On RecO, a DNA repair protein from Bacteroidota, the binder covers a surface made of several helices, a neighboring set of strands and nearby loops, where hydrophobic side chains lie among polar and charged ones. The binder is a 74-residue minibinder with two helices.

Target sequence: MIAVVRCIVLHTVKYGDSGLIIKCLTEDGLRTFFIASYLKNNRNKYPFLSYPLSIAECEYISGLSGKLPKIKSLSLDYVPRSGSFDFRRQAMATFMAECAMRYIREESMSEEIFNFMEQSIHFINESKNLPATYPVRFGFELVSLLGFGIGSQGNSEEPLIFTLDKGFVPGTTQAALNLTDSGFLKEIISSDANSPSETRIPSRSLKNIFQAMLMYFRFHFPETATLKSPEILHLLME

Starting binder sequence: MINQEFLKQLKRQLQMALAQEEEDEDDDDDEDREERRRERRLLRKLIKVLESLADEVDDEDREFRDDDDDRDRR

Folding the sequences together gives this model.
């Protein structure tokens, strides 16, 4: 009847006079919970629910058939490291939450995806410098876990070009990126976030690669609504 | 789907950053003024994007609520 789960908050919506519907990612996949009353003395009992990707321990009542599980209590598990404003990290968190909401399905590899998201949340809050390449690295890693990883069909010694439908291939037909930017993308998805200091990627190349990633998402998730948060991230790429 | 309360908080933070950029302008040389003007332009663009997204999110939230509980056919 009563159960406990760790959850990553993706989205919240007001419901009724004082209720809240919460969509979360848990180790068991996407779940939706109901809070009957999130206000106490006209003040929000859970102000951290307004921020995407808060990690909380959720105690809930496994409800009657056809009703959402009802939250009994929430306790914040992860506190952001920085006390100062960092718009870039907040924009990245918005993008991560939106990707999770749009692309994760209940039948996905839930525990692996949860661990990846948790690790990514720690990274964007704890790293000294958030690499400009991180949105691309995150996006392709996420969809790879969802079964849409970039393939490589050329084991030749020829340079490879990125395509939306076949990944990296030898040749030039249907390329989504030119040869140079295809090489940069391959470096991004193959490297550790802490190593790219030796490979300087021009801003224009990074913009092209980010756009190609968005095209890759649309190509492989054609029935999913278009992401809105990239408008924010795009402006930050200069 | 993007959280509406978060968009409001982010917008407020950007507005505060814009006000600070305007206060710092007077002690700079010409090159620093050009860069600060560019930064103010970026901040204003971001604020407008967040305002537009807030409108779209409100529509999506209405749909999200309807999907969970509504079978009134009368």
């Amino acid at each position: 009847m009563i159960a406990v789960v760790r959850c990553i908050v993706l989205h919240t919506v007001k419901y009724g006079d004082s209720g809240l519907i919460i969509k979360c990612l848990t180790e068991d996949g996407l779940r939706t919970f109901f809070i009957a009353s999130y206000l106490k003395n006209n003040r929000n009992k859970y102000p951290f629910l307004s921020y995407p990707l808060s990690i909380a321990e959720c105690e809930y009542i496994s409800g009657l058939s056809g009703k959402l599980p009802k939250i009994k209590s929430l306790s914040l598990d992860y506190v952001p490291r920085s006390g100062s404003f960092d718009f870039r990290r907040q924009a990245m968190a918005t993008f991560m939450a939106e990707c999770a909401m749009r692309y994760i399905r209940e039948e996905s590899m839930s525990e692996e995806i949860f661990n990846f998201m948790e690790q990514s949340i720690h990274f964007i809050n704890e790293s000294k410098n958030l690499p400009a390449t991180y949105p691309v690295r995150f996006g392709f890693e996420l969809v790879s876990l969802l079964g849409f990883g970039i393939g490589s069909q050329g084991n030749s010694e020829e340079p490879l070009i990125f395509t939306l439908d076949k990944g990296f291939v030898p040749g030039t037909t249907q390329a989504a990126l030119n040869l140079t930017d295809s090489g940069f993308l391959k470096e991004i998805i193959s490297s550790d976030a802490n190593s790219p200091s030796e490979t300087r990627i021009p801003s224009r190349s990074l913009k092209n690669i980010f756009q190609a990633m968005l095209m890759y998402f649309r190509f492989h998730f054609p029935e999913t609504a278009t992401l809105k948060s990239p408008e924010i991230l795009h402006l930050l790429m200069e | 789907m993007i959280n509406q309360e978060f968009l409001k908080q982010l917008k407020r933070q950007l507005q505060m950053a814009l006000a600070q950029e305007e206060e710092d302008e007077d002690d700079d040389d010409d090159e620093d003024r050009e860069e600060r003007r560019r930064e103010r332009r970026l901040l204003r663009k971001l604020i407008k994007v967040l305002e537009s997204l807030a409108d779209e999110v409100d529509d999506e939230d209405r749909e999200f609520r309807d999907d969970d509980d509504d079978r009134d056919r009368r």

Nothing here is measured: the structures are predictions, and every statement about binding is inferred from them. Each mutant is made from, and compared with, the best design so far, called the parent. Mutations are always in the binder.

The first mutant combines N3->L in the N-terminal loop with L14->V in helix 1. In the parent, N3 hydrogen-bonds to target T12 and L14 rests against target F87. Computed binding goes down, and the mutant cannot be placed reliably on RecO. Leucine cannot make a side-chain hydrogen bond and valine has a shorter reach, so either mutation could be responsible.

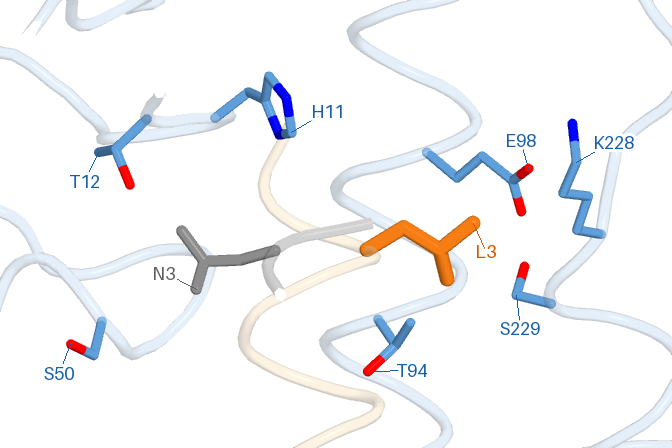
N3->L with the mutant laid onto the parent's pose, near target H11, T12 and E98; the old side chain is gray, the new one orange and target residues blue. Only one of the repeated predictions is pictured each time, with dashes for its possible hydrogen bonds; the text goes by what most predictions agree on, which may be fewer bonds.

Q13->N shortens a helix 1 residue that lies against target F85. The mutant is predicted to bind better and becomes the parent. N13 keeps the F85 contact and adds a hydrogen bond to target Q90, which the shorter amide is probably better placed to make. Elsewhere, binder L42 picks up target F87, while binder E56 and E60 lose their contacts with target K228.

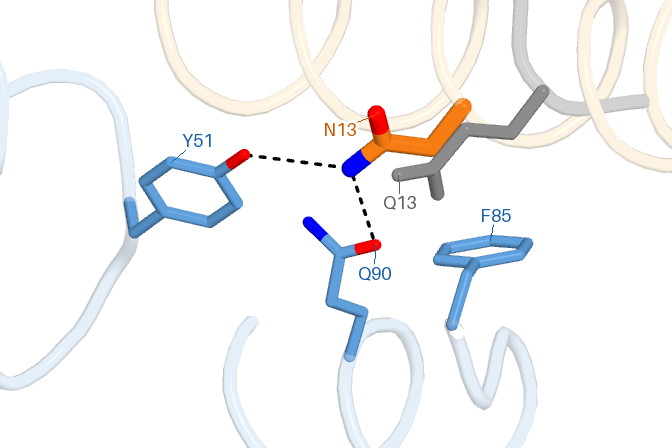
Q13->N with target Y51, F85 and Q90.

N3->Q lengthens the loop asparagine, which in this parent hydrogen-bonds to target H11 and T12, including the T12 backbone. The calculation strongly disfavors it and finds no dependable binding pose. The amide is still there, so the likely problem is geometry: an extra methylene would carry it out of register with the target strand.

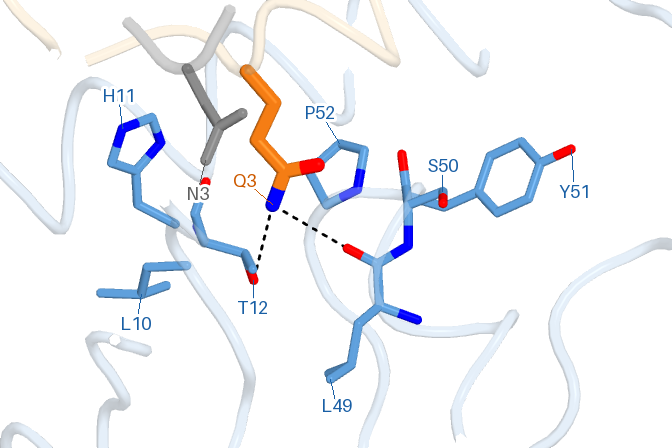
N3->Q beside target L10, H11 and T12.

R65->I replaces a helix 2 arginine that lies on target V13 and hydrogen-bonds to the backbone of target K14. Computed binding drops sharply, and the binder's placement becomes uncertain. Isoleucine is hydrophobic enough to suit a valine neighbor, but it lacks the reach and the hydrogen-bond donors that this site may need.

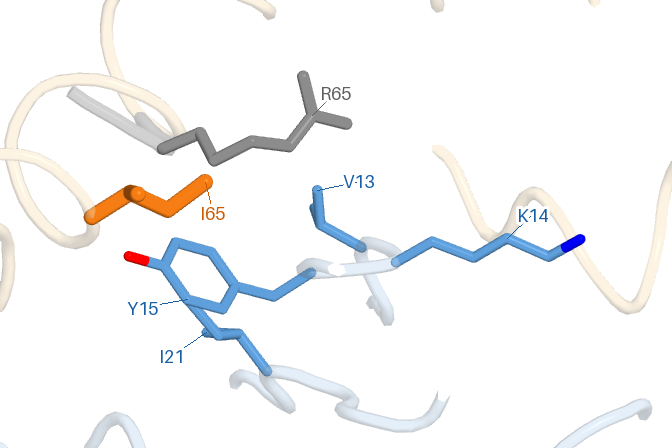
R65->I near target V13, K14, Y15 and I21.

F6->A and D61->K are made together. F6, in helix 1, sits among target L10, S50, Y51 and P52, and D61, in helix 2, hydrogen-bonds to target H11. The mutant is predicted to bind far worse, with no trustworthy pose. Removing the ring and reversing the charge beside the histidine are both plausible causes, and this pair cannot separate them.

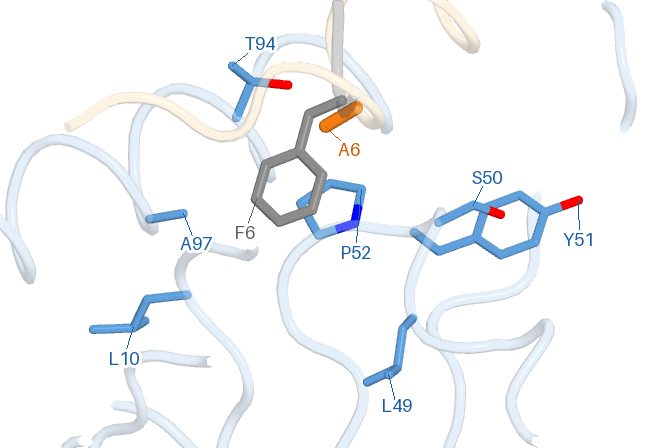
F6->A among target L10, S50, Y51 and P52.

F6->W changes the same ring, and comes with S52->R at a helix 2 position that has no stable target contact. Computed binding goes up, and both mutations are carried forward. W6 keeps the phenylalanine's partners, extends to target V9 and A97, and hydrogen-bonds to the backbone of target L49 and Y51. R52 forms a salt bridge with target E231, while binder L42 loses target F87. Fuller packing, backbone bonding and the new charge pair may each contribute.

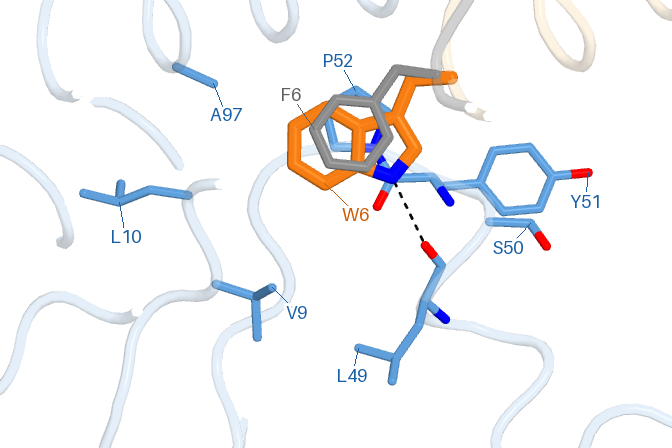
F6->W with target V9, L10, L49, Y51, P52 and A97.

V49->L enlarges a helix 2 residue that touches target L235. Computed binding is about the same, so the parent stays. The leucine contacts target E231 and I232 as well as L235, but the added contacts bring no clear benefit, perhaps because valine already covers this spot well enough.

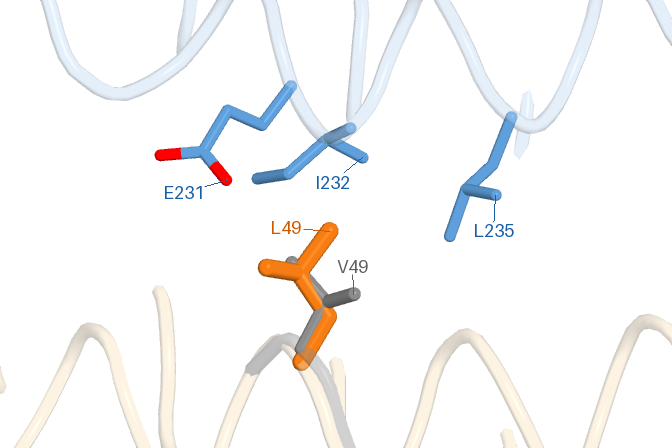
V49->L against target E231, I232 and L235.

L53->E puts an acid in place of a helix 2 leucine that packs against target K228 and I232. The mutant is strongly disfavored by the calculation. E53 still touches K228, but it loses I232 and sits close to the like charge of target E231; binder I2 also loses target T94. Lost hydrophobic packing together with repulsion is the likely explanation.

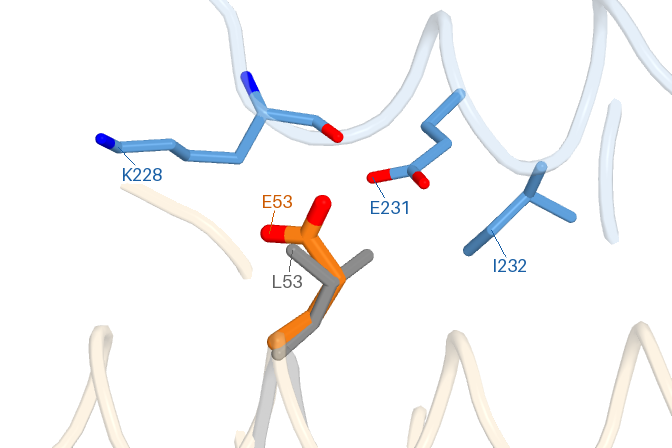
L53->E with target K228, E231 and I232.

M1->Q and I2->K alter the tip of the N-terminal loop. M1 lies against target H11 and M101, and I2 against target T94, E98, K228 and S229. Computed binding falls steeply, and no reliable pose emerges. The tip probably needs nonpolar packing despite the charges around it, though neither mutation can be blamed alone.

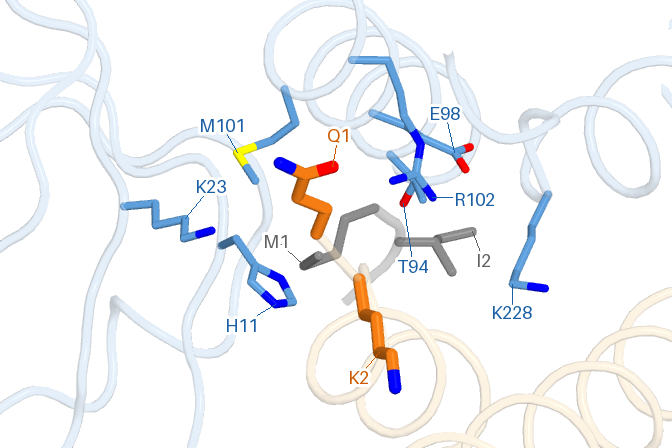
M1->Q and I2->K near target H11, T94, E98, M101 and K228.

I2->H changes the same isoleucine, this time alongside L42->Q, at a helix 2 leucine that touches target L235. This mutant is predicted to bind much worse, and its position on RecO is unresolved. Both mutations trade an aliphatic side chain for a more polar one, which could weaken packing at either site.

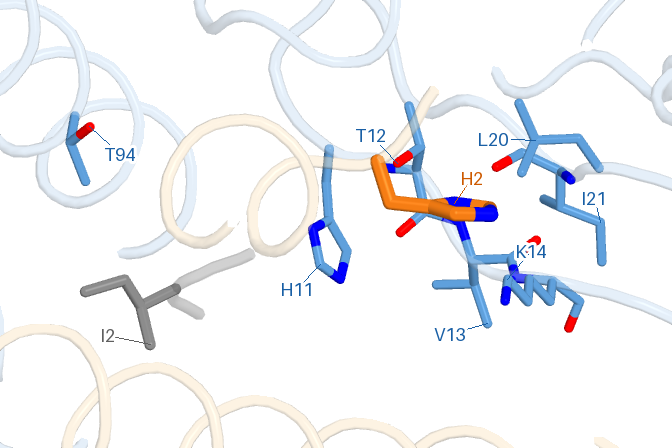
I2->H with the mutant laid onto the parent's pose, near target H11, T12, V13 and T94.

L10->F is paired with R73->Y. Binder L10, in helix 1, contacts target F85, F87, Q90 and A91, while R73, in the C-terminal loop, only grazes target Y15. The calculation favors the mutant, which becomes the parent. F10 has the same partners as the leucine, and Y73 settles against target Y15, I21, F34 and L68. Binder E5 gains target K14 and binder L42 regains target F87, although the hydrogen bonds from W6 and R65 to the backbone of target Y51 and K14, respectively, are lost. Each new ring meets a partly aromatic patch, so either or both may account for the gain.

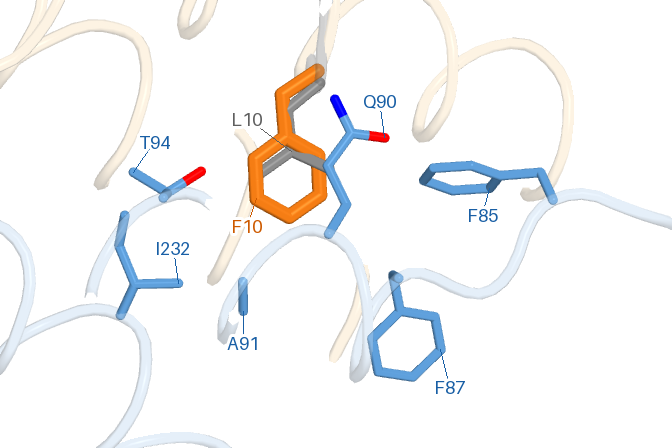
L10->F among target F85, F87, Q90 and A91.

F64->Y adds a hydroxyl to a helix 2 ring that rests on target H11, V13 and K23. Computed binding hardly moves, and the parent is kept. Y64 makes no lasting target contact, binder M1 loses target M101, and binder Y73 loses target L68. The contacts do not explain why these losses cost so little.

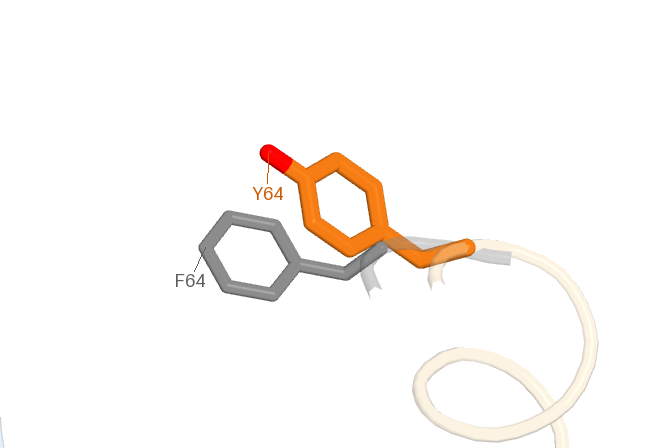
F64->Y with the parent laid onto the mutant's pose, and no target residue close enough to be drawn.

A17->Y is combined with the same F64->Y; in the parent, A17 in helix 1 just brushes target F85. The calculation has no clear preference, and neither mutation is kept. Y17 packs against F85, while Y64 scarcely reaches target K23. Along helix 2, binder E39 takes over target F87 from L42 and L46, and L46 trades target L236 for I232. Since F64->Y alone is neutral, the ring at position 17 appears to add little.

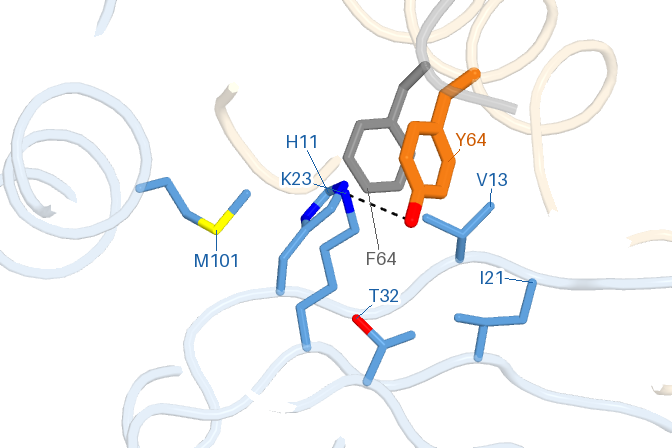
F64->Y near target H11, V13, I21 and K23.

E5->M and M16->E both fall in helix 1. E5 forms a salt bridge with target K14, and M16 has no consistent contact. The mutant is predicted to bind about as well as the parent, which stays. M5 lies against target T12 and L49, binder Q9 gains target S50, and binder R65 recovers its bond to the backbone of target K14. These contacts may offset the lost salt bridge, while E16 stays out of the interface.

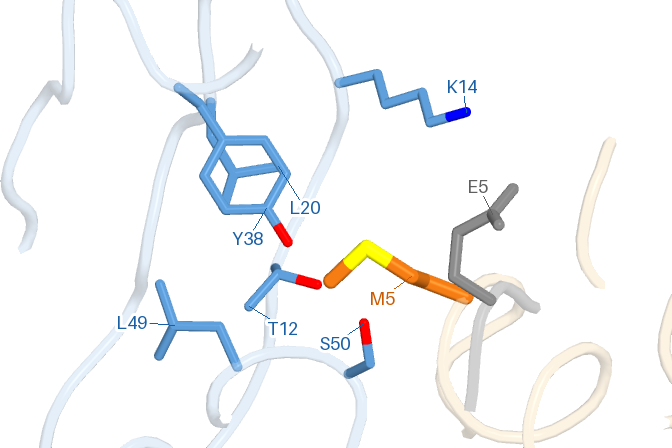
E5->M with target T12, K14, L49 and S50.

I2->L swaps in an isomer of the loop isoleucine, which now touches target T94, E98 and S229. Computed binding is essentially unchanged, and the mutation is not kept. L2 contacts target E98 and K228, and binder M1 loses target M101. Set beside the lysine and histidine mutants, this suggests that aliphatic character matters more than exact shape, though each of those carries a second mutation.

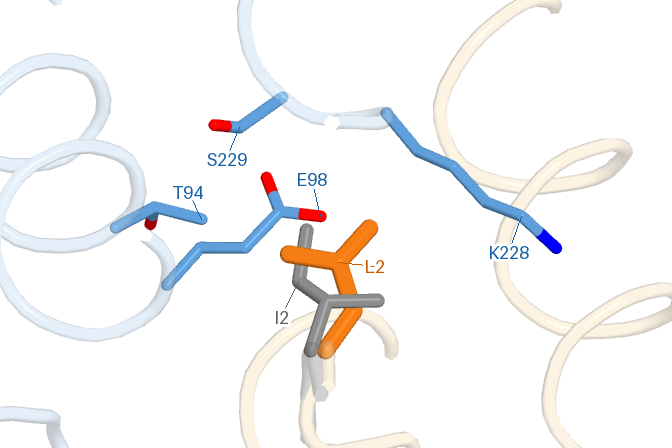
I2->L with target T94, E98, K228 and S229.

The best design overall is the L10->F, R73->Y mutant, which also inherits Q13->N, F6->W and S52->R. It is predicted to bind far better than the starting binder, and its interface is modelled with confidence.

Final binder sequence: MINQEWLKQFKRNLQMALAQEEEDEDDDDDEDREERRRERRLLRKLIKVLERLADEVDDEDREFRDDDDDRDYR

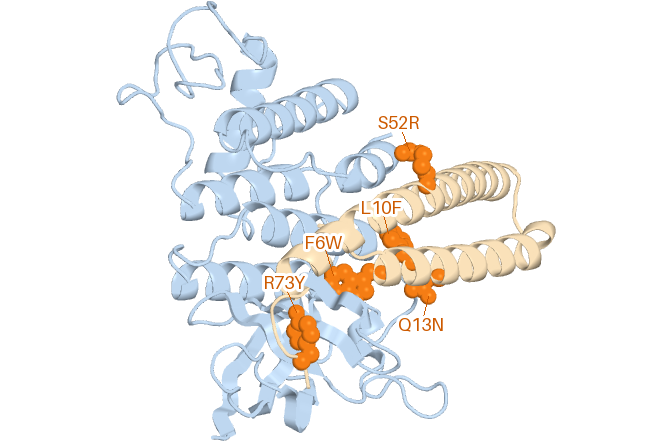
The whole final complex, with the target pale blue, the binder pale orange and the side chains that differ from the start as orange spheres.

Against RecO, the predictions favor large aromatic side chains on several separate patches: binder W6 by target L10, Y51 and P52, binder F10 by target F85 and F87, and binder Y73 by target Y15, I21 and F34. None of these is tested alone. They also favor an aliphatic face on helix 2 against target I232 and L235, most clearly at binder L53, and probably a nonpolar tip at binder positions 1 and 2.

Among polar residues, the predictions favor short amides at binder N3, facing target H11 and T12, and at binder N13, facing target Q90. Arginine is preferred to isoleucine at binder position 65, over target V13, and may help at position 52, beside target E231. The changes to avoid are a longer amide at position 3, isoleucine at 65 and an acid at 53; paired mutations also cast doubt on a small residue at 6, lysine at 61 and polar replacements at 1, 2 and 42. Extra bulk at binder positions 17, 49 and 64 brings no predicted gain.